Side-chain changes in a nanobody against an EthD domain-containing protein

The surface that this nanobody covers on its target, an EthD domain-containing protein, is mostly the exposed side of a helical stretch. It combines acidic glutamates with small alanines, a tyrosine and a methionine, and a strand and a loop lie at its edge.

The target sequence is: MIKLTVLYDRPSDVEAFEAYYMANHVPLARKVPGLNDIEVTLFQPGPDGSLPKYHLMAELTFDDPAAMQAALGSEEGKALGADVANFPGTTSSTRLVGVVA

The starting nanobody is: EVQLVESGGGLVQPGGSLTLSCAASGFTVSDYATAWYRQAPGKKRELVAGIVSSGSTFYMDSVKGRFTISRDNAKNSVYLQMNSLRAEDTAVYYCATYLRYRYTARFVWGQGTLVTVSS

Modelled complex:
């Protein structure tokens, strides 16, 4: 099983980004053929109120590398990628591909 | 008990205007982000416009310049002013609030209100 992990730095407008991501971006991802699942984790401040390095993590799972490339290259996968331009505020992310052990 | 209730849908001619209302109860709507969505028959539900707790707004390209989202904190309500309506705006319109609090992240959805744009 292959996992695409996307780690978002804290965006310039956290509330707008989070609302948009959960309400629009996640539903677009769930329509991608060959995507097994998307799981979103919202990181919390530390006990002292300190902010974590990342605000939001998305984990997308696929059967194998060929399934991932086909899913992301589909019409739905391209629409998902294009939706990044619609994110409110300034956003940045780190994308990591891994094998689930 | 948290609830959102939409109202103001109806039949309108192309080029016309309509105002949708979203009344919140059980929570303070200005503490959260609220957005309007629409779903046309046989189509996917899509975002239309949103307003965050600070009062900042965002719109999908298909409605920019025609639709305006606003909030009245005294009435605990969110509104969608729809101008220059087109046939493709025909849909059931839903409001939804993103209840995000510490370890809780969930949407509250209204029941929807039907907007029909037809001559």
């Amino acid at each position: 099983m292959i996992k695409l992990t996307v780690l978002y730095d804290r965006p310039s407008d956290v509330e707008a980004f989070e609302a948009y991501y959960m309400a629009n971006h996640v539903p677009l991802a769930r329509k991608v053929p060959g995507l097994n699942d998307i799981e979103v984790t919202l990181f919390q401040p530390g006990p002292d109120g300190s902010l974590p390095k990342y605000h939001l993590m998305a984990e997308l799972t696929f059967d194998d590398p060929a399934a991932m490339q086909a899913a992301l290259g589909s019409e739905e996968g391209k629409a998902l990628g294009a939706d990044v331009a619609n994110f409110p505020g300034t956003t940045s992310s780190t994308r990591l591909v891994g094998v689930v052990a | 008990e948290v609830q959102l209730v939409e109202s103001g849908g109806g039949l309108v001619q192309p080029g016309g205007s309509l105002t949708l209302s979203c009344a919140a109860s059980g929570f303070t709507v200005s503490d959260y982000a609220t957005a309007w969505y629409r779903q046309a028959p046989g189509k996917k539900r899509e975002l239309v416009a949103g307003i965050v707790s600070s009062g900042s707004t965002f719109y999908m390209d298909s409605v920019k310049g025609r639709f305006t989202i606003s909030r009245d904190n005294a009435k605990n309500s969110v509104y969608l002013q729809m101008n220059s309506l087109r046939a493709e705006d025909t849909a059931v319109y839903y409001c939804a609030t993103y209840l995000r609090y510490r370890y809780t992240a969930r949407f509250v959805w209204g029941q929807g209100t039907l907007v029909t744009v037809s001559s």

All structures and outcomes here are computed, so better and worse refer to predictions and never to measured affinities. Residues are numbered sequentially along each chain, without an antibody numbering scheme.

In the starting model, the binder's A33 in CDR1 and V52 and S53 in CDR2 gather around target E15, while F58, also in CDR2, rests on target Y20. In CDR3, Y98 and R100 engage target E18, F107 covers target M22 and A23, and R102 and Y103 reach the target's loop residue Q44. The framework takes part too, with Y37 against target A23 and L47 against target Y20 and N24. Each mutant is made from the best design so far and compared with it, and every change is in the binder.

Against the starting design, V52L with Y98V is predicted to make a poorer binder. V52 originally sits against target E15 and A16, while Y98 hydrogen bonds to target E18 and lies across E18, A19 and M22. Valine has neither the reach nor the hydroxyl of tyrosine, which may matter. However, the mutant cannot be placed reliably on the target, so its contacts are unknown, and either change could be responsible.

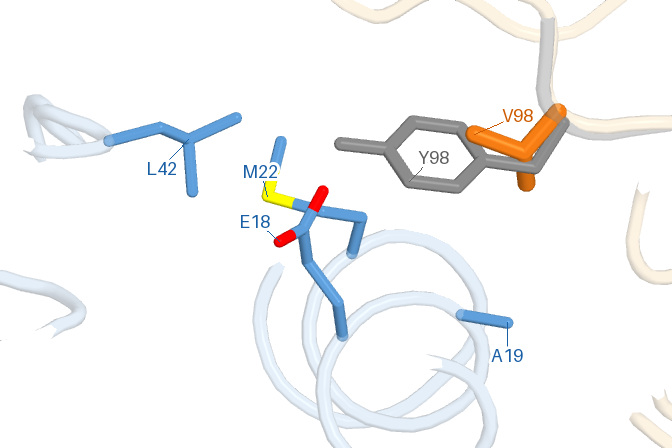
Y98V is overlaid on the earlier pose near target E18, A19, M22 and L42, with the old side chain gray, the new one orange and target residues blue. Here and below, any dashes link polar atoms that lie close in one sampled model; only those that persist from model to model count as bonds in the text.

Under A33K, the predicted affinity moves downward. A33 lies against target E15 and shares a backbone hydrogen bond with it. A lysine might seem a natural partner for glutamate, yet no dependable binding mode emerges. One inference is that the site has too little room for a long side chain, whatever its charge.

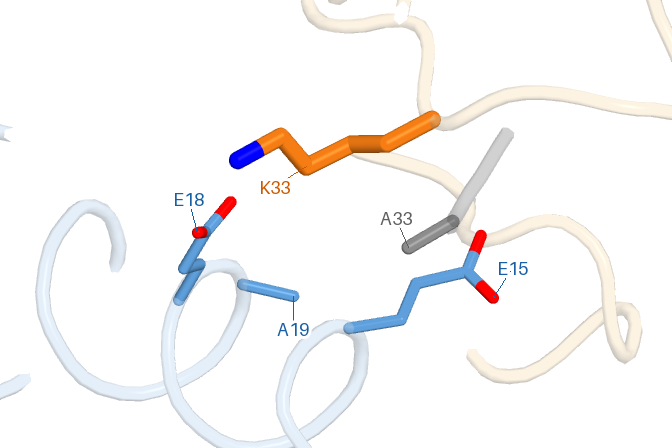
A33K is shown with target E15, E18 and A19.

After Y32N and A33W, the binder is expected to show a loss in affinity. Y32, in CDR1, only grazes target E15, so it has little direct contact to lose. Tryptophan at 33 could crowd the helix, as lysine may, but the placement is uncertain and the two changes are not separated.

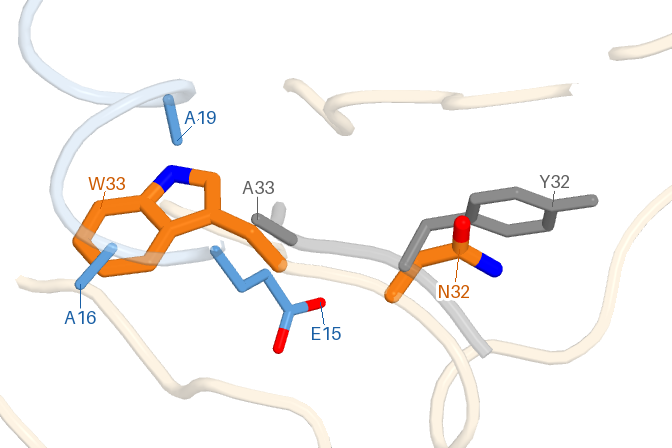
A33W and Y32N are shown with target E15, A16 and A19.

Engineered into the starting design, Y98L and A105P loosen the modelled binding. Leucine is hydrophobic but cannot replace the hydrogen bond from Y98 to target E18. A105 just brushes target L42, although proline there could restrict the shape of CDR3. Without a trustworthy model of the complex, both explanations stay open.

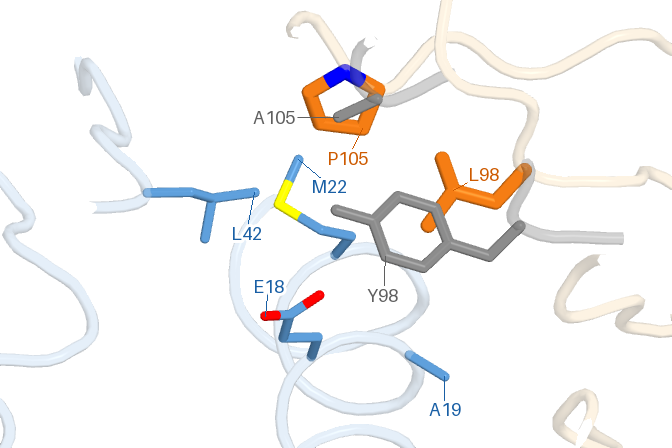
Y98L and A105P appear beside target E18, A19, M22 and L42.

The next mutant modelled carries V52Y and F107L, and it appears to impair binding. One change enlarges the side chain beside target E15 and A16, and the other removes the aromatic ring lying over target M22 and A23. The new contacts are unresolved, so this pair alone cannot tell us which change is costly.

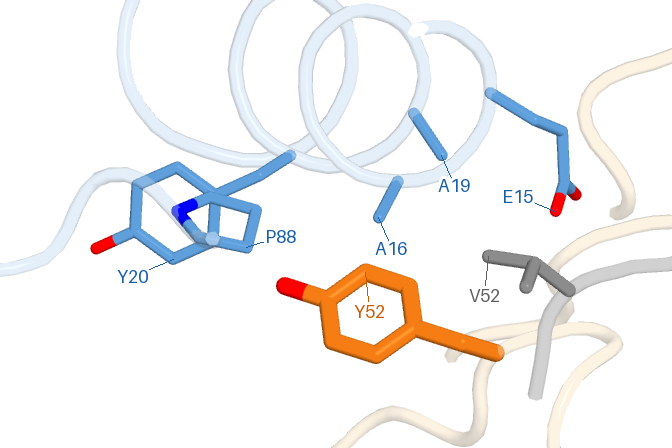
V52Y is shown with target E15, A16, A19, Y20 and P88.

The prediction for S53T with Y98F is that binding weakens. S53 hydrogen bonds to target E15, and threonine keeps its hydroxyl while adding a methyl group. Phenylalanine keeps the ring of Y98 but lacks the hydroxyl to bond with target E18. Even conservative changes may disturb such polar contacts, though there is no reliable pose to confirm it.

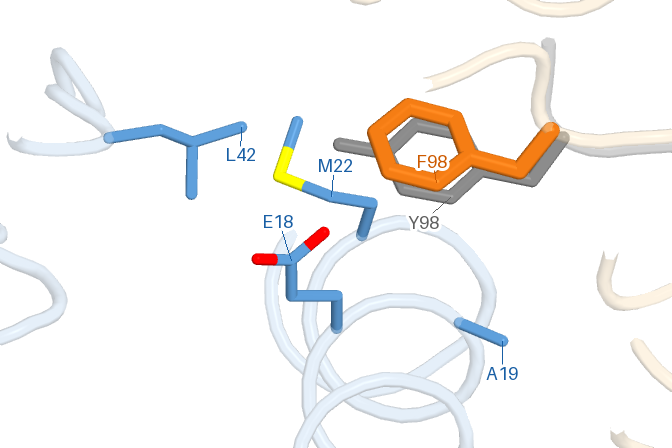
Y98F is shown with target E18, A19, M22 and L42.

Against the starting design, Y32W with R100K is predicted to leave the nanobody a poorer binder. R100 forms a salt bridge with target E18 and leans on L42 in the target's strand. Lysine retains the charge but loses the flat guanidinium group, while tryptophan adds bulk near target E15. Either could spoil the fit, and the mutant's position remains uncertain.

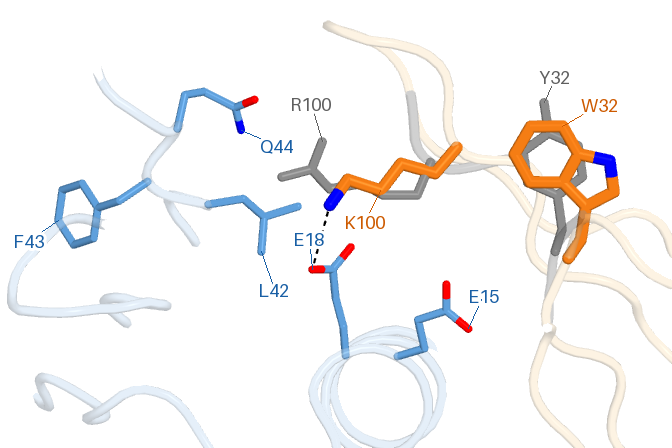
R100K and Y32W appear with target E15, E18, L42, F43 and Q44.

Under S53P and Y98E, the computed affinity falls. Proline removes both the hydroxyl and the backbone NH of a residue that bonds to target E15. Glutamate at 98 would bring a negative charge close to target E18. Both are plausible penalties, inferred from chemistry because no convincing complex is obtained.

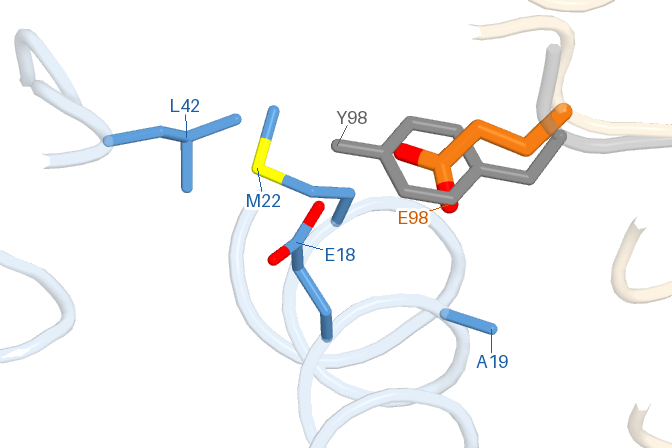
Y98E is overlaid on the earlier pose beside target E18, A19, M22 and L42.

After V52Y and R102Y, the binder is predicted to show a large gain in affinity over the starting design. Where valine touches target E15 and A16, Y52 extends across A16, A19 and Y20. Small alanines leave room on a helix for a broad ring, which may explain the gain. Meanwhile, Y102 loses the backbone hydrogen bond that R102 makes with target Q44 and only skims that residue.

Neither change is tested alone, but Y52 is evidently compatible with a better design, which casts suspicion on F107L in the earlier pairing. This mutant becomes the best design so far, and both changes are carried forward.

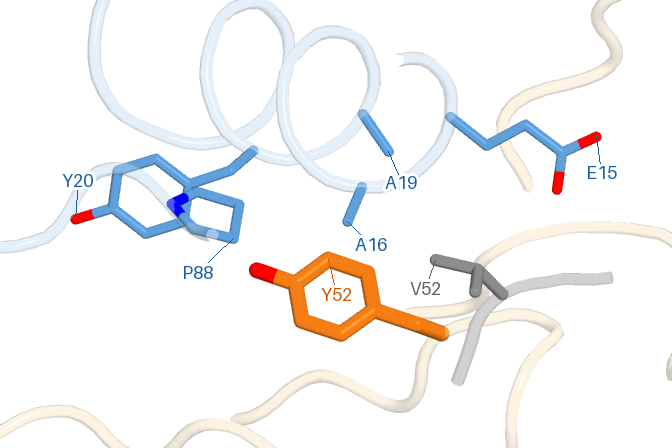
V52Y is drawn among target E15, A16, A19, Y20 and P88.

Engineered into the best design so far, F58Y tightens the predicted binding. The ring rests on target Y20 both before and after. As the only change, the added hydroxyl can take the credit, although the contacts do not explain why it helps. Y58 is kept.

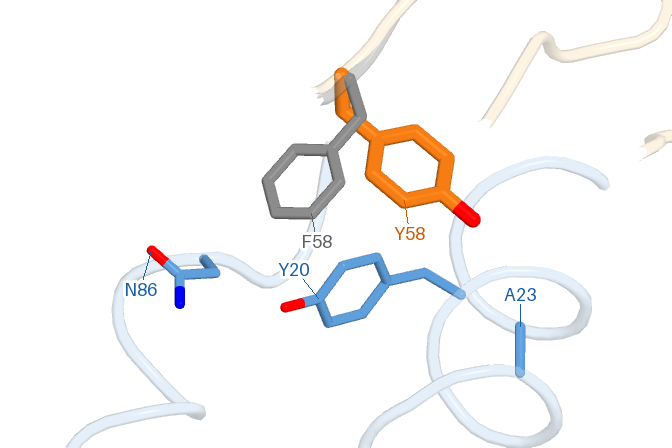
F58Y is shown with target Y20, A23 and N86.

Y58I is modelled next, and it appears to impair binding severely. Isoleucine replaces the ring on target Y20 with a shorter, branched side chain, and the binder no longer has a well-defined placement. Since phenylalanine and tyrosine both hold this contact, the position probably needs an aromatic face and not merely a hydrophobic group.

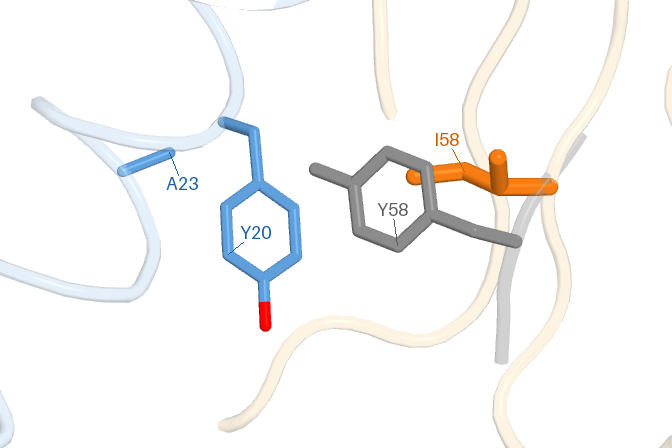
Y58I is shown with target Y20 and A23.

The expectation for Y52A with R100Y is that binding weakens greatly. In the best design so far, Y52 covers target A16, A19 and Y20 and also reaches the target's loop residue P88, a span alanine cannot match. Tyrosine at 100 cannot form the salt bridge to target E18. Both losses could contribute, but no secure pose shows what remains.

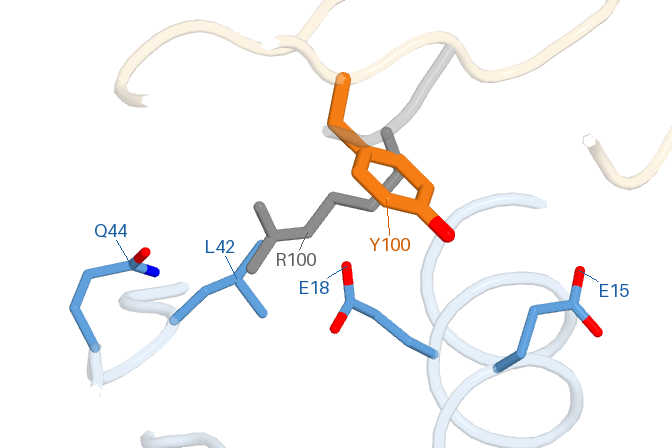
R100Y is overlaid on the earlier pose near target E15, E18, L42 and Q44.

Against the best design so far, A33L with Y98S is predicted to give a far poorer binder. By now A33 only lightly touches target E15 and A19, though leucine could still be too large there. Serine keeps a hydroxyl at 98, but is probably too short to reach target E18 or cover A19 and M22. The mutant's own contacts cannot be assigned.

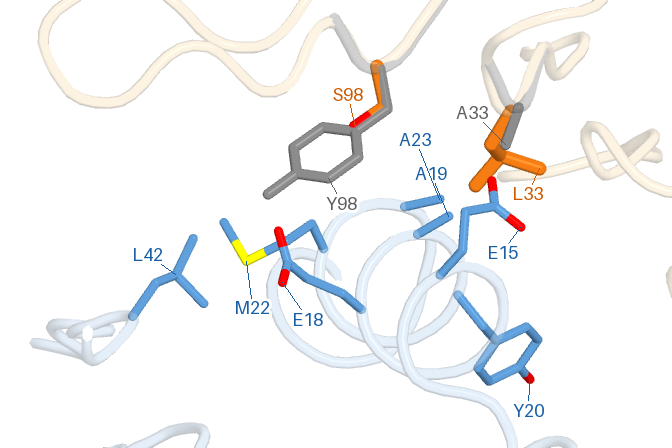
Y98S and A33L are overlaid on the earlier pose, with target residues including E15, E18, A19 and M22.

Under Y103N and F107I, the modelled affinity drops sharply. CDR3 loses the ring that rests on target Q44 and the ring that covers target M22 and A23, and the complex becomes uncertain. Both aliphatic replacements of F107 thus occur in poorer designs. That suggests its ring matters, although each comes with a second change.

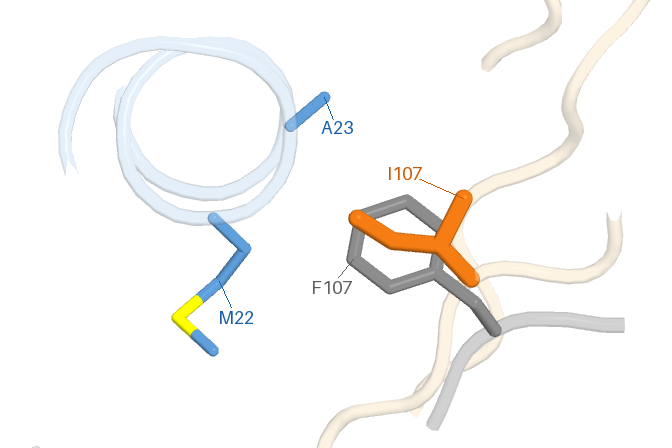
F107I is shown with target M22 and A23.

After A33K and Y52K, the binder is expected to show a large loss in affinity. Lysine at 33 is already unfavorable alone in the starting design, and lysine at 52 gives up the ring spread over target A16, A19, Y20 and P88. No reliable arrangement is found, but it seems that positive charge near the target's glutamates does not make up for a poor fit.

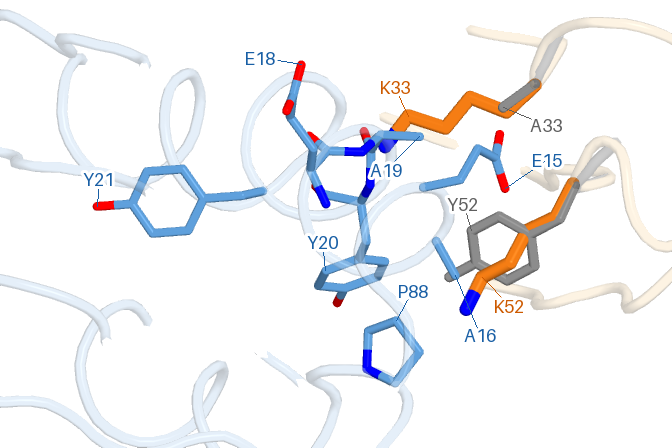
Y52K and A33K are overlaid on the earlier pose, with target residues including E15, A16, E18, A19, Y20 and P88.

Introduced into the best design so far, T34S and Y101E tighten the computed binding. Neither position 34 in CDR1 nor position 101 in CDR3 makes steady contact with the target, before or after. Elsewhere, the binder's Y102 gains a backbone hydrogen bond to target Q44, while Y103 stops resting on that residue. An indirect adjustment of CDR3 is a reasonable inference, but it cannot be assigned to either change. Both are kept.

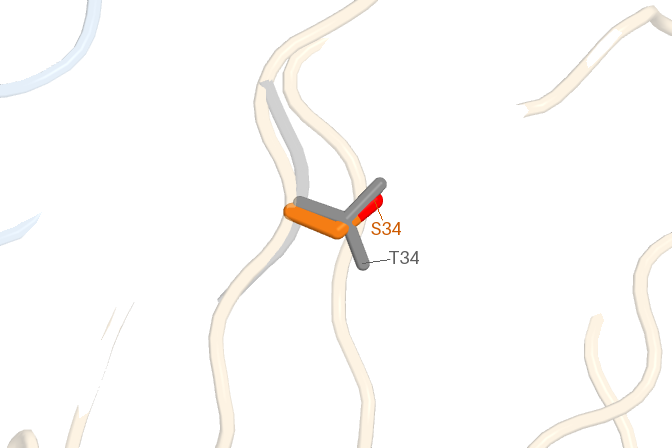
T34S is shown, with no target residue close enough to be drawn.

This last mutant is the best design overall. It carries T34S, V52Y, F58Y, Y101E and R102Y, is predicted to bind far better than the start, and has a confidently modelled interface.

Its sequence is: EVQLVESGGGLVQPGGSLTLSCAASGFTVSDYASAWYRQAPGKKRELVAGIYSSGSTYYMDSVKGRFTISRDNAKNSVYLQMNSLRAEDTAVYYCATYLREYYTARFVWGQGTLVTVSS

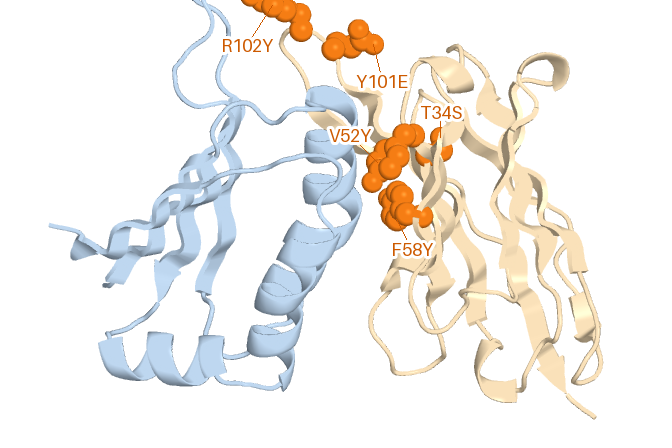
The whole final complex is shown with the target pale blue, the binder pale orange and the side chains that differ from the start as orange spheres.

For this target, the predictions favor aromatic rings laid over the helix, together with polar partners for its glutamates. The rings are the binder's Y52 over target A16, A19, Y20 and P88, Y58 on target Y20, and F107 on target M22 and A23. The polar partners are S53 for target E15, and Y98 and R100 for target E18, with Y98 supplying both a hydroxyl and a packing surface. Around them, Y102 makes a backbone hydrogen bond with target Q44, and the framework residues Y37, L47, M60 and K44 between them cover target A23, N24 and K31.

The clearest evidence, from single changes, favors tyrosine over phenylalanine or isoleucine at 58, and alanine over lysine at 33. The paired changes argue more tentatively for keeping position 33 small, and against replacing Y98 or R100, altering S53, or removing the rings at 52 and 107.